Minibinder design against bacterial DNA polymerase III subunit delta

The starting design was a 71-residue minibinder that lay with its first strand along a strand of its target, bacterial DNA polymerase III subunit delta, possibly a single domain of that protein. All structures and binding outcomes here were computed, and none was measured.

Target sequence: MLEIQRLSVAEAAILLEGARLKATELAIPMCTAVTDESGHLITFERMDGGKISSISIAIDKAFTGAVARKGTHVYNQLCVPGKGTFGIHVTNGGHFSIIGGGLPVTVNGAIVGGVGVSSGTADEDLIVAEAAVAWFRERTGFAE

Starting binder sequence: GDDEYTTQTIYPLRDERQLESILDFLRRNRVIRDRGDDDDEITPTIEEETTVKNDDGSYTLYLVQRYRRRR

Modelled complex:
């Protein structure tokens, strides 16, 4: 029997809050998704002005961060012809994102969920996702 | 204008415990201080709150919230 730690719905709401605060600072309306440790959606939020295409993209980034246990920007560098992970983006029904803006959420070294942000550039999406995790740390006191 | 934005947020909730947990969180987070001082308060207002009890006993909470920056 395994014991698995998972984000609560309130903890997922804290991640949304952190993303929202940074997105507002950047003046970029975003879509943000938070998943559990298995990549299943806990919550999703769209700011008015967030791109429609970013709805599914944010969810895919959150899924990927949780289940791949790495930021999606890492896979952008690895998923190229000639490298070992080329083609990973067409697995999981095409929901494995290689676009920056998805991150694992960890507590004491364990993956407890994923966060995904979309509607800016990949770098802007990553900045917002990182801010969401940083805000989660500040609000909860949990160690990485 | 620029000091105001609206969000649409969806929570697929497994059970009533999760519903009460998120409703508790929303009640407690009525004022958010940006940058740590009183000069950039963000005040959320719930414009719409819809809770649906699904056939499998789960819940879906849908929110429309308006955020205003106080000056």
């Amino acid at each position: 029997m395994l014991e698995i730690q998972r984000l609560s719905v309130a903890e997922a709401a804290i991640l949304l809050e952190g993303a929202r605060l940074k997105a507002t600072e950047l003046a970029i309306p975003m879509c943000t998704a938070v998943t559990d440790e298995s990549g299943h959606l806990i919550t999703f939020e769209r700011m008015d002005g967030g791109k429609i295409s970013s709805i599914s993209i944010a969810i895919d980034k959150a899924f990927t961060g949780a289940v791949a246990r790495k930021g999606t920007h890492v896979y952008n560098q690895l998923c190229v012809p000639g490298k070992g992970t080329f083609g990973i983006h067409v697995t999981n029904g095409g929901h494995f994102s290689i676009i920056g803006g998805g991150l694992p959420v960890t507590v004491n070294g364990a993956i407890v969920g994923g966060v995904g942000v979309s509607s800016g550039t990949a770098d802007e999406d990553l900045i917002v996702a990182e801010a969401a995790v940083a805000w989660f740390r500040e609000r909860t006191g949990f160690a990485e | 204008g620029d000091d105001e934005y609206t969000t649409q947020t969806i929570y697929p909730l497994r059970d009533e415990r999760q519903l009460e947990s998120i409703l508790d969180f929303l009640r407690r987070n009525r004022v958010i201080r940006d940058r740590g001082d009183d000069d950039d308060e963000i005040t959320p207002t719930i414009e719409e709150e819809t809770t649906v009890k699904n056939d499998d006993g789960s819940y879906t909470l849908y929110l429309v919230q308006r955020y205003r920056r106080r000056r």

Binder Thr6, Gln8 and Ile10 formed backbone hydrogen bonds with target Asp48, Arg46 and Phe44, respectively. Binder Tyr11 rested against target Val9, Ala13 and Thr43, while the binder's first helix set Ile22 and Phe25 against the target helix that begins near Val9. Binder Tyr5 and Tyr67 met target Arg20 farther along that helix. Each mutant was made from the working design, the best one up to that point, and compared with it. Swaps always refer to the binder.

1. The T6D, T9K, I10H, I32Y form of the binder was predicted to grip the target far less tightly. It had no reliable docked position. Three swaps fell in the pairing strand: Asp6 brought negative charge toward target Asp48, Lys9 removed a threonine hydrogen bond to target Glu45, and His10 replaced an isoleucine well suited to strands. Tyr32 enlarged a loop residue beside target Glu17 and Leu21. Any of these could have contributed.

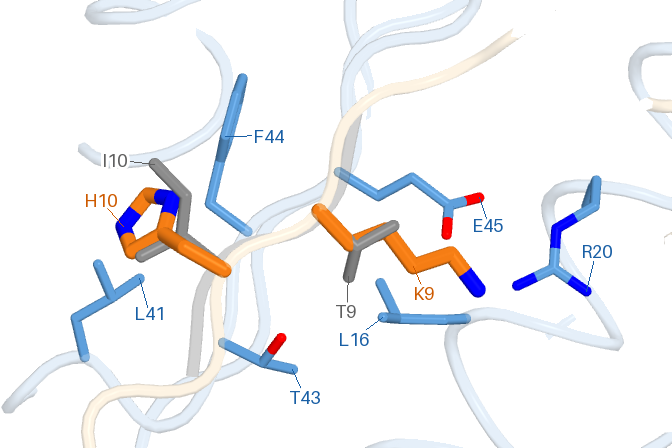
T9K and I10H laid onto the earlier pose near target Thr43, Phe44 and Glu45, with old side chains gray, new ones orange and target residues blue. Here and below, any dashes link polar atoms that lie close in one sampled model; the description keeps to bonds found in a majority of the models.

2. With T7P, T9H, Y11W and Q18V in place, the binder appeared in the model to fall far short of the working design. No dependable pose emerged. Binder Thr7 had lain against target Glu45 and Met47, and proline, lacking a backbone NH, probably distorted the strand there. His9 and Trp11 also added bulk along the interface, whereas Val18 replaced a marginal contact.

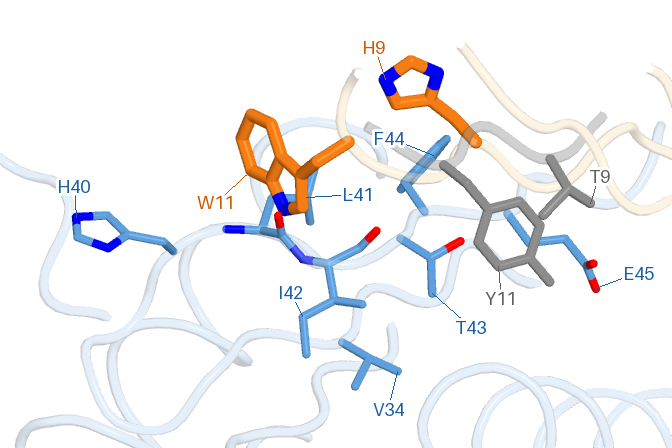
Y11W and T9H laid onto the earlier pose near target Ile42, Thr43, Phe44 and Glu45.

3. T9K and R69E in the binder were expected to lower affinity sharply. Lys9 traded the threonine's hydrogen bond for a salt bridge with target Glu45 and reached target Leu16, while Glu69 gave up a faint contact with target Thr24. Binder Tyr5, Thr7 and Gln8 even gained hydrogen bonds, so the contacts did not explain the loss.

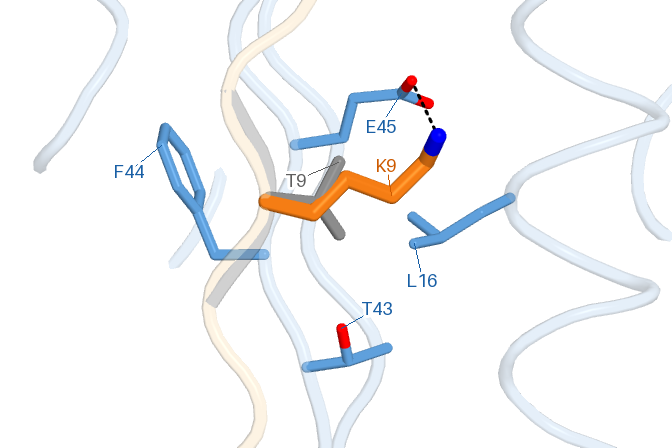
T9K beside target Leu16, Thr43, Phe44 and Glu45.

4. The T6W, L13I, S21W, R69A mutant was predicted to hold the target much more weakly. Its placement was uncertain. Tryptophans replaced small binder residues beside target Asp48 and beside target Val9 and Ala10, possibly crowding both ends of the interface. Ile13 reshaped another contact with target Val9, and Ala69 shortened a peripheral side chain.

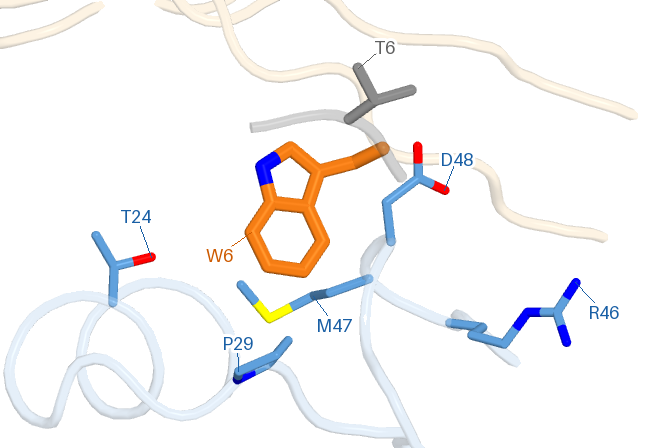
T6W laid onto the earlier pose near target Arg46, Met47 and Asp48.

5. With Y5Q and Y11I, the modelled binder performed far worse than the working design. It could not be docked with confidence. Binder Tyr5 had covered target Arg20, Thr24 and Met47, and Tyr11 had spanned the target's helix and strand. Neither glutamine nor isoleucine offers a broad, flat ring, so lost packing was a plausible cause.

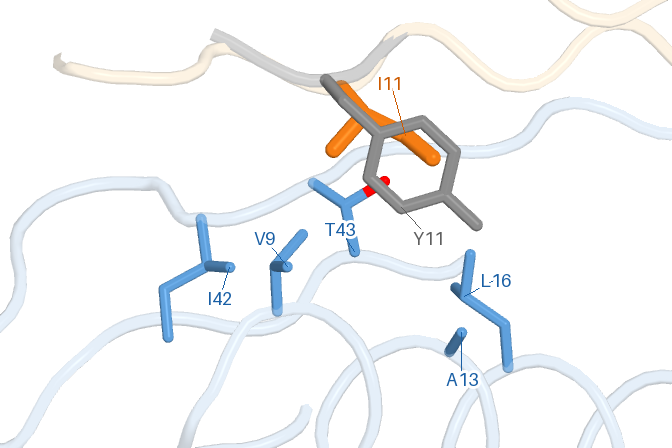
Y11I laid onto the earlier pose near target Val9, Ala13 and Thr43.

6. Y5H, Q18K, F25N and Y67F together were expected to cut affinity steeply. No clear binding arrangement remained. Asn25 put a small polar group where phenylalanine had covered the nonpolar target residues Ala10, Ala13 and Ile14, a likely cost. His5 shrank a ring and Phe67 lost a hydroxyl, both beside target Arg20, while Lys18 added charge near target Val9.

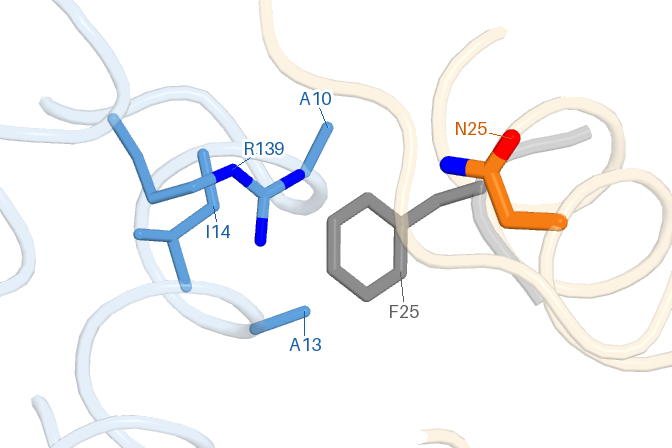
F25N laid onto the earlier pose near target Ala10, Ala13 and Ile14.

7. The Y11G, Y67Q form was predicted to grip far more loosely. The model found no convincing pose. Gly11 removed the side chain that met target Val9, Ala13 and Thr43, and probably made the strand more flexible. Gln67 could still form hydrogen bonds but had no ring to lay against target Arg20.

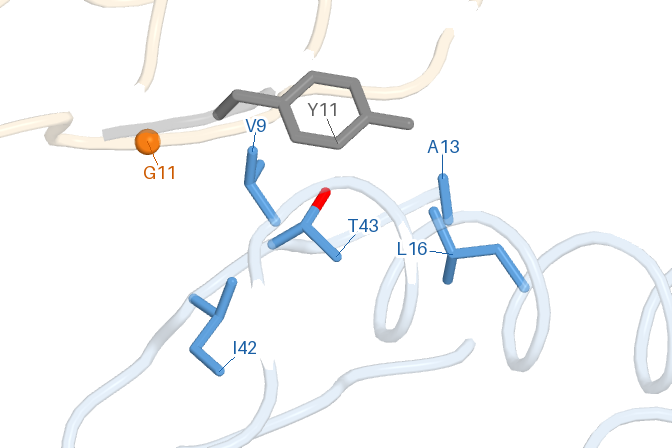
Y11G laid onto the earlier pose near target Val9, Ala13 and Thr43.

8. With I10G and F25K, predicted binding fell well below that of the working design. The pose was again unresolved. Glycine could in principle keep binder Ile10's backbone bonds to target Thr43 and Phe44, but it supports strands poorly. Lys25 brought charge to the nonpolar patch around target Ala13 and Ile14, which probably also hurt.

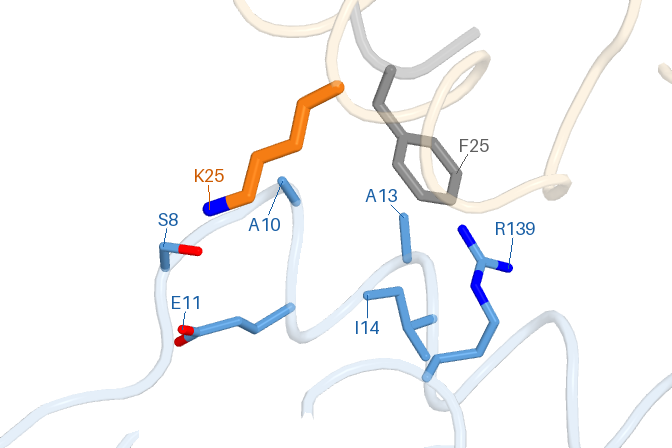
F25K laid onto the earlier pose near target Ala10, Ala13 and Ile14.

9. P12L and Q65R were expected to raise affinity. Binder Pro12 had only leaned against target Ile42. Leu12, which has the backbone NH that proline lacks, made a backbone hydrogen bond with that residue and packed against target Leu41, extending the strand pairing. On the binder's third strand, Arg65 replaced a glutamine with no lasting contact and formed a salt bridge with target Glu45, despite the like charge of target Arg20 nearby. Either swap could account for the gain, and both entered the working design.

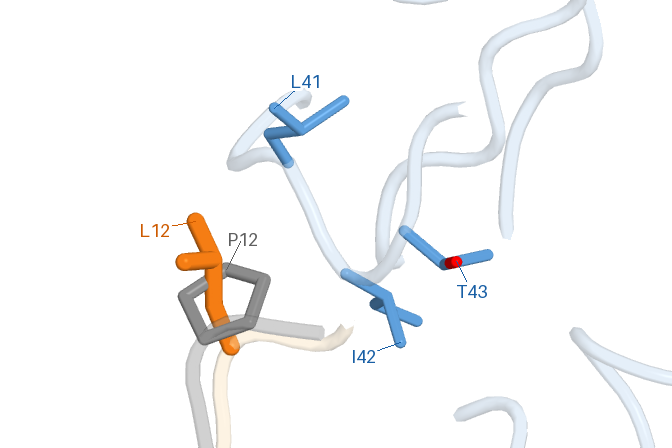
P12L beside target Leu41, Ile42 and Thr43.

10. The Y11R, Y67L mutant was predicted to bind much less tightly. Its position on the target was poorly defined. Arg11 put a flexible, charged chain where a ring had covered target Ala13 and Thr43, and Leu67 removed both the ring and the hydrogen bond at target Arg20. As in mutant 7, the two losses could not be separated.

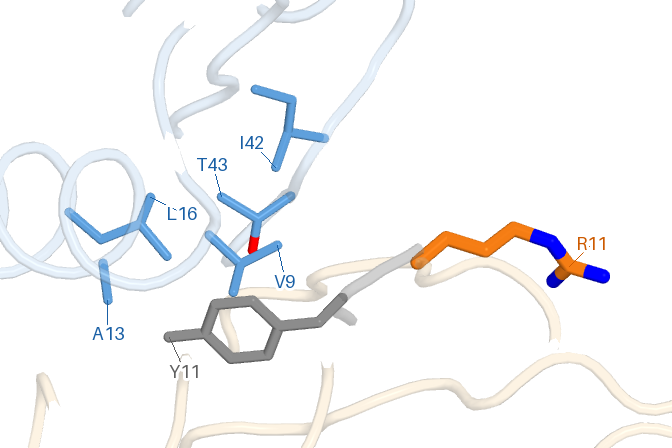
Y11R laid onto the earlier pose near target Ala13 and Thr43.

11. With I10T, Y11Q, R14Y and R33L, the binder appeared in the model to trail the working design badly. No trustworthy complex formed. Thr10 and Gln11 made the middle of the pairing strand more polar, which may have outweighed any benefit from Tyr14 removing a like charge near target Arg6. Binder Arg33 had made no lasting contact.

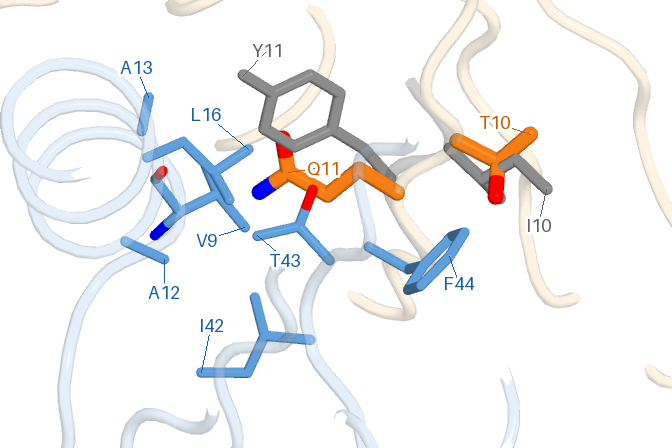
Y11Q and I10T laid onto the earlier pose near target Ala13, Thr43 and Phe44.

12. D2L and S21E were expected to strengthen binding. Binder Asp2 had not engaged the target, but Leu2 packed against target Thr24 and Ala27 and made a backbone hydrogen bond with the former, although binder Tyr5 lost a hydrogen bond to that same threonine. Binder Ser21 had only grazed target Val9 and Ala10. The longer Glu21 lay against both and hydrogen-bonded to target Ser8 and the backbone of target Ala10, plausibly capping the helix, whose exposed NH groups suit a carboxylate. Both swaps were kept, though their separate contributions were unknown.

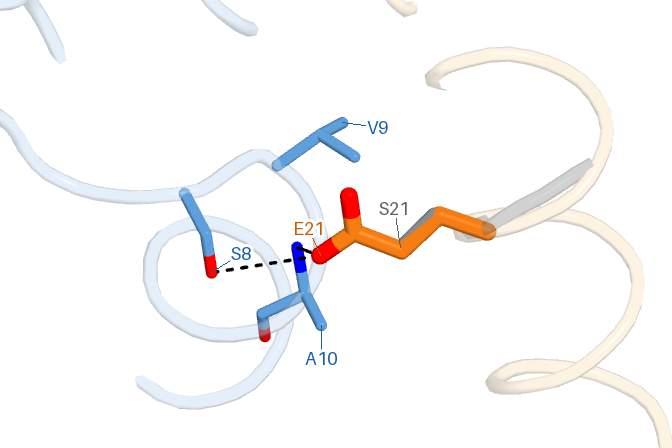
S21E beside target Ser8, Val9 and Ala10.

13. The F25W, R35P form was predicted to grip about as tightly as the working design. Trp25 covered the same target residues as phenylalanine, Ala10, Ala13 and Ile14, suggesting room for a larger ring. Pro35 added a loop contact with target Trp135 without evident benefit. The working design stayed as it was.

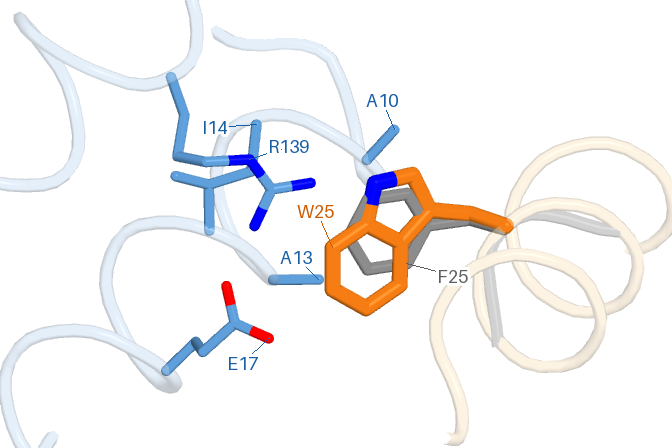
F25W beside target Ala10, Ala13 and Ile14.

14. With D39G and Y67F, the modelled binder roughly matched the working design. Phe67 lost the hydrogen bond to target Arg20 but still lay against it, suggesting that the hydroxyl was dispensable. Binder position 39 stayed clear of the target, and binder Leu2 gained contact with target Pro29. The mutant was not adopted.

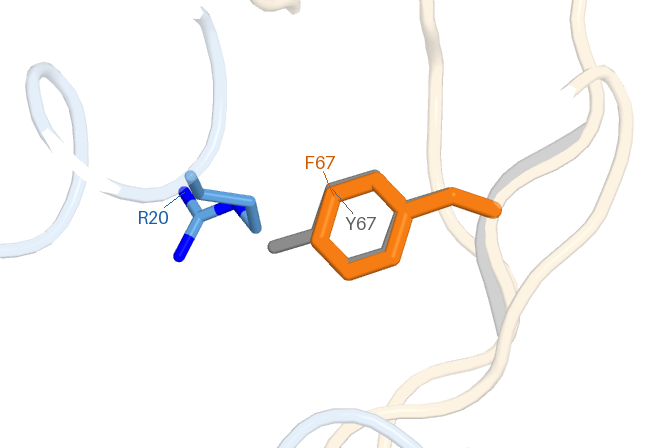
Y67F beside target Arg20.

15. Q18E, F25W, D34P and Y67F were expected to increase affinity. Glu18 settled against target Val9, and Pro34 packed against target Leu21, a nonpolar side chain that aspartate had only brushed. Trp25, Phe67 and binder Leu2 made the contacts seen in mutants 13 and 14. Because those mutants were neutral, Glu18, Pro34 or the combination seemed the likelier source of the gain. All four swaps joined the working design.

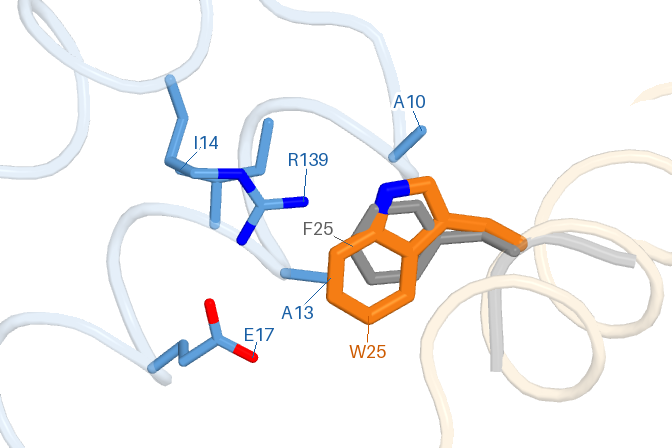
F25W against target Ala10, Ala13 and Ile14, with Glu17 and Arg139 nearby.

16. The L2F, L12F, I32L, R65L mutant was predicted to grip less tightly. Phe2 lost leucine's hold on target Thr24, Ala27 and Pro29, Leu65 gave up the salt bridge with target Glu45, and binder Ile10 no longer packed against target Phe44. These losses apparently outweighed Phe12's added packing against target Ile42 and Leu32's closer contact with target Glu17, Leu21 and Trp135.

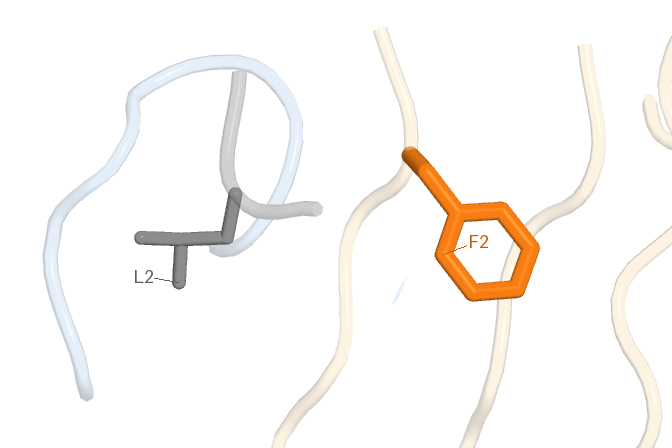
L2F with the old binder laid onto the new pose and no target residue close enough to be drawn.

17. With G1S and R35P, the binder appeared to equal the working design in predicted binding. Ser1 rested against target Glu25, which glycine had only skimmed, and Pro35 again reached target Trp135. These peripheral contacts seemed to add little, and neither swap was kept.

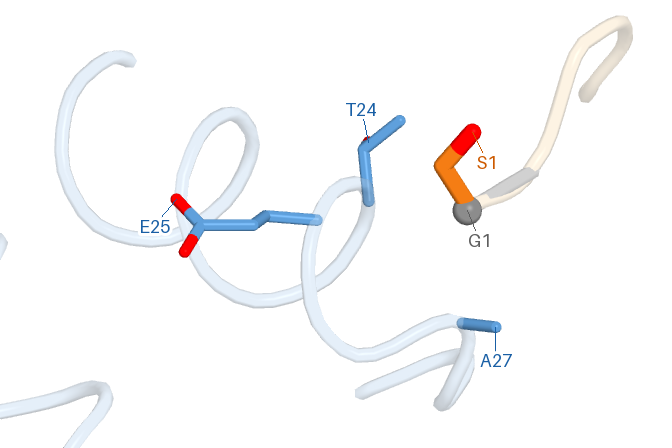
G1S beside target Thr24, Glu25 and Ala27.

18. Y11H, R14E, W25Y and R65W were expected to reduce affinity greatly. The mutant had no credible pose. His11 and Tyr25 placed smaller, more polar rings at the nonpolar surface around target Ala13, and Trp65 could not form the salt bridge with target Glu45. Any attraction between Glu14 and target Arg6 evidently did not compensate.

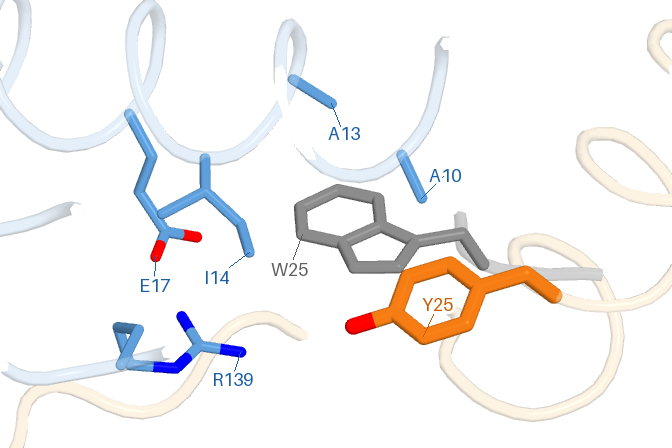
W25Y laid onto the earlier pose near target Ala10, Ala13 and Ile14.

The best design overall was mutant 15, which carried D2L, P12L, Q18E, S21E, F25W, D34P, Q65R and Y67F. It had a confidently modelled interface and was predicted to bind far better than the start.

Final binder sequence: GLDEYTTQTIYLLRDERELEEILDWLRRNRVIRPRGDDDDEITPTIEEETTVKNDDGSYTLYLVRRFRRRR

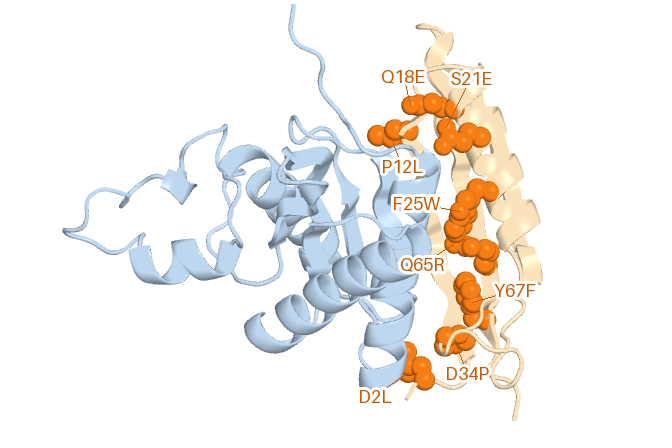
The final complex, with the target pale blue, the binder pale orange and side chains that differ from the start as orange spheres.

For this target, the predictions favored a binder strand paired with target Ile42 through Asp48, with threonines at binder positions 6, 7 and 9, isoleucine at 10, and leucine in place of proline at 12. They also favored rings against the target helix: Tyr11 and either Phe25 or Trp25 around target Ala13, and Tyr5 and either Tyr67 or Phe67 at target Arg20. Every mutant that replaced binder Tyr11 lost its pose, though each carried other swaps too.

Around that core, the favored designs had binder Leu2 against target Thr24, Ala27 and Pro29, Glu18 and Glu21 at the start of the target helix, Pro34 against target Leu21, and Arg65 paired with target Glu45. No swap was tested alone, so these preferences remained inferences from combinations. The predictions argued against glycine or proline within the pairing strand, longer or bulkier residues at binder positions 6 and 9, small polar or charged residues at 25, and loss of the rings facing target Arg20.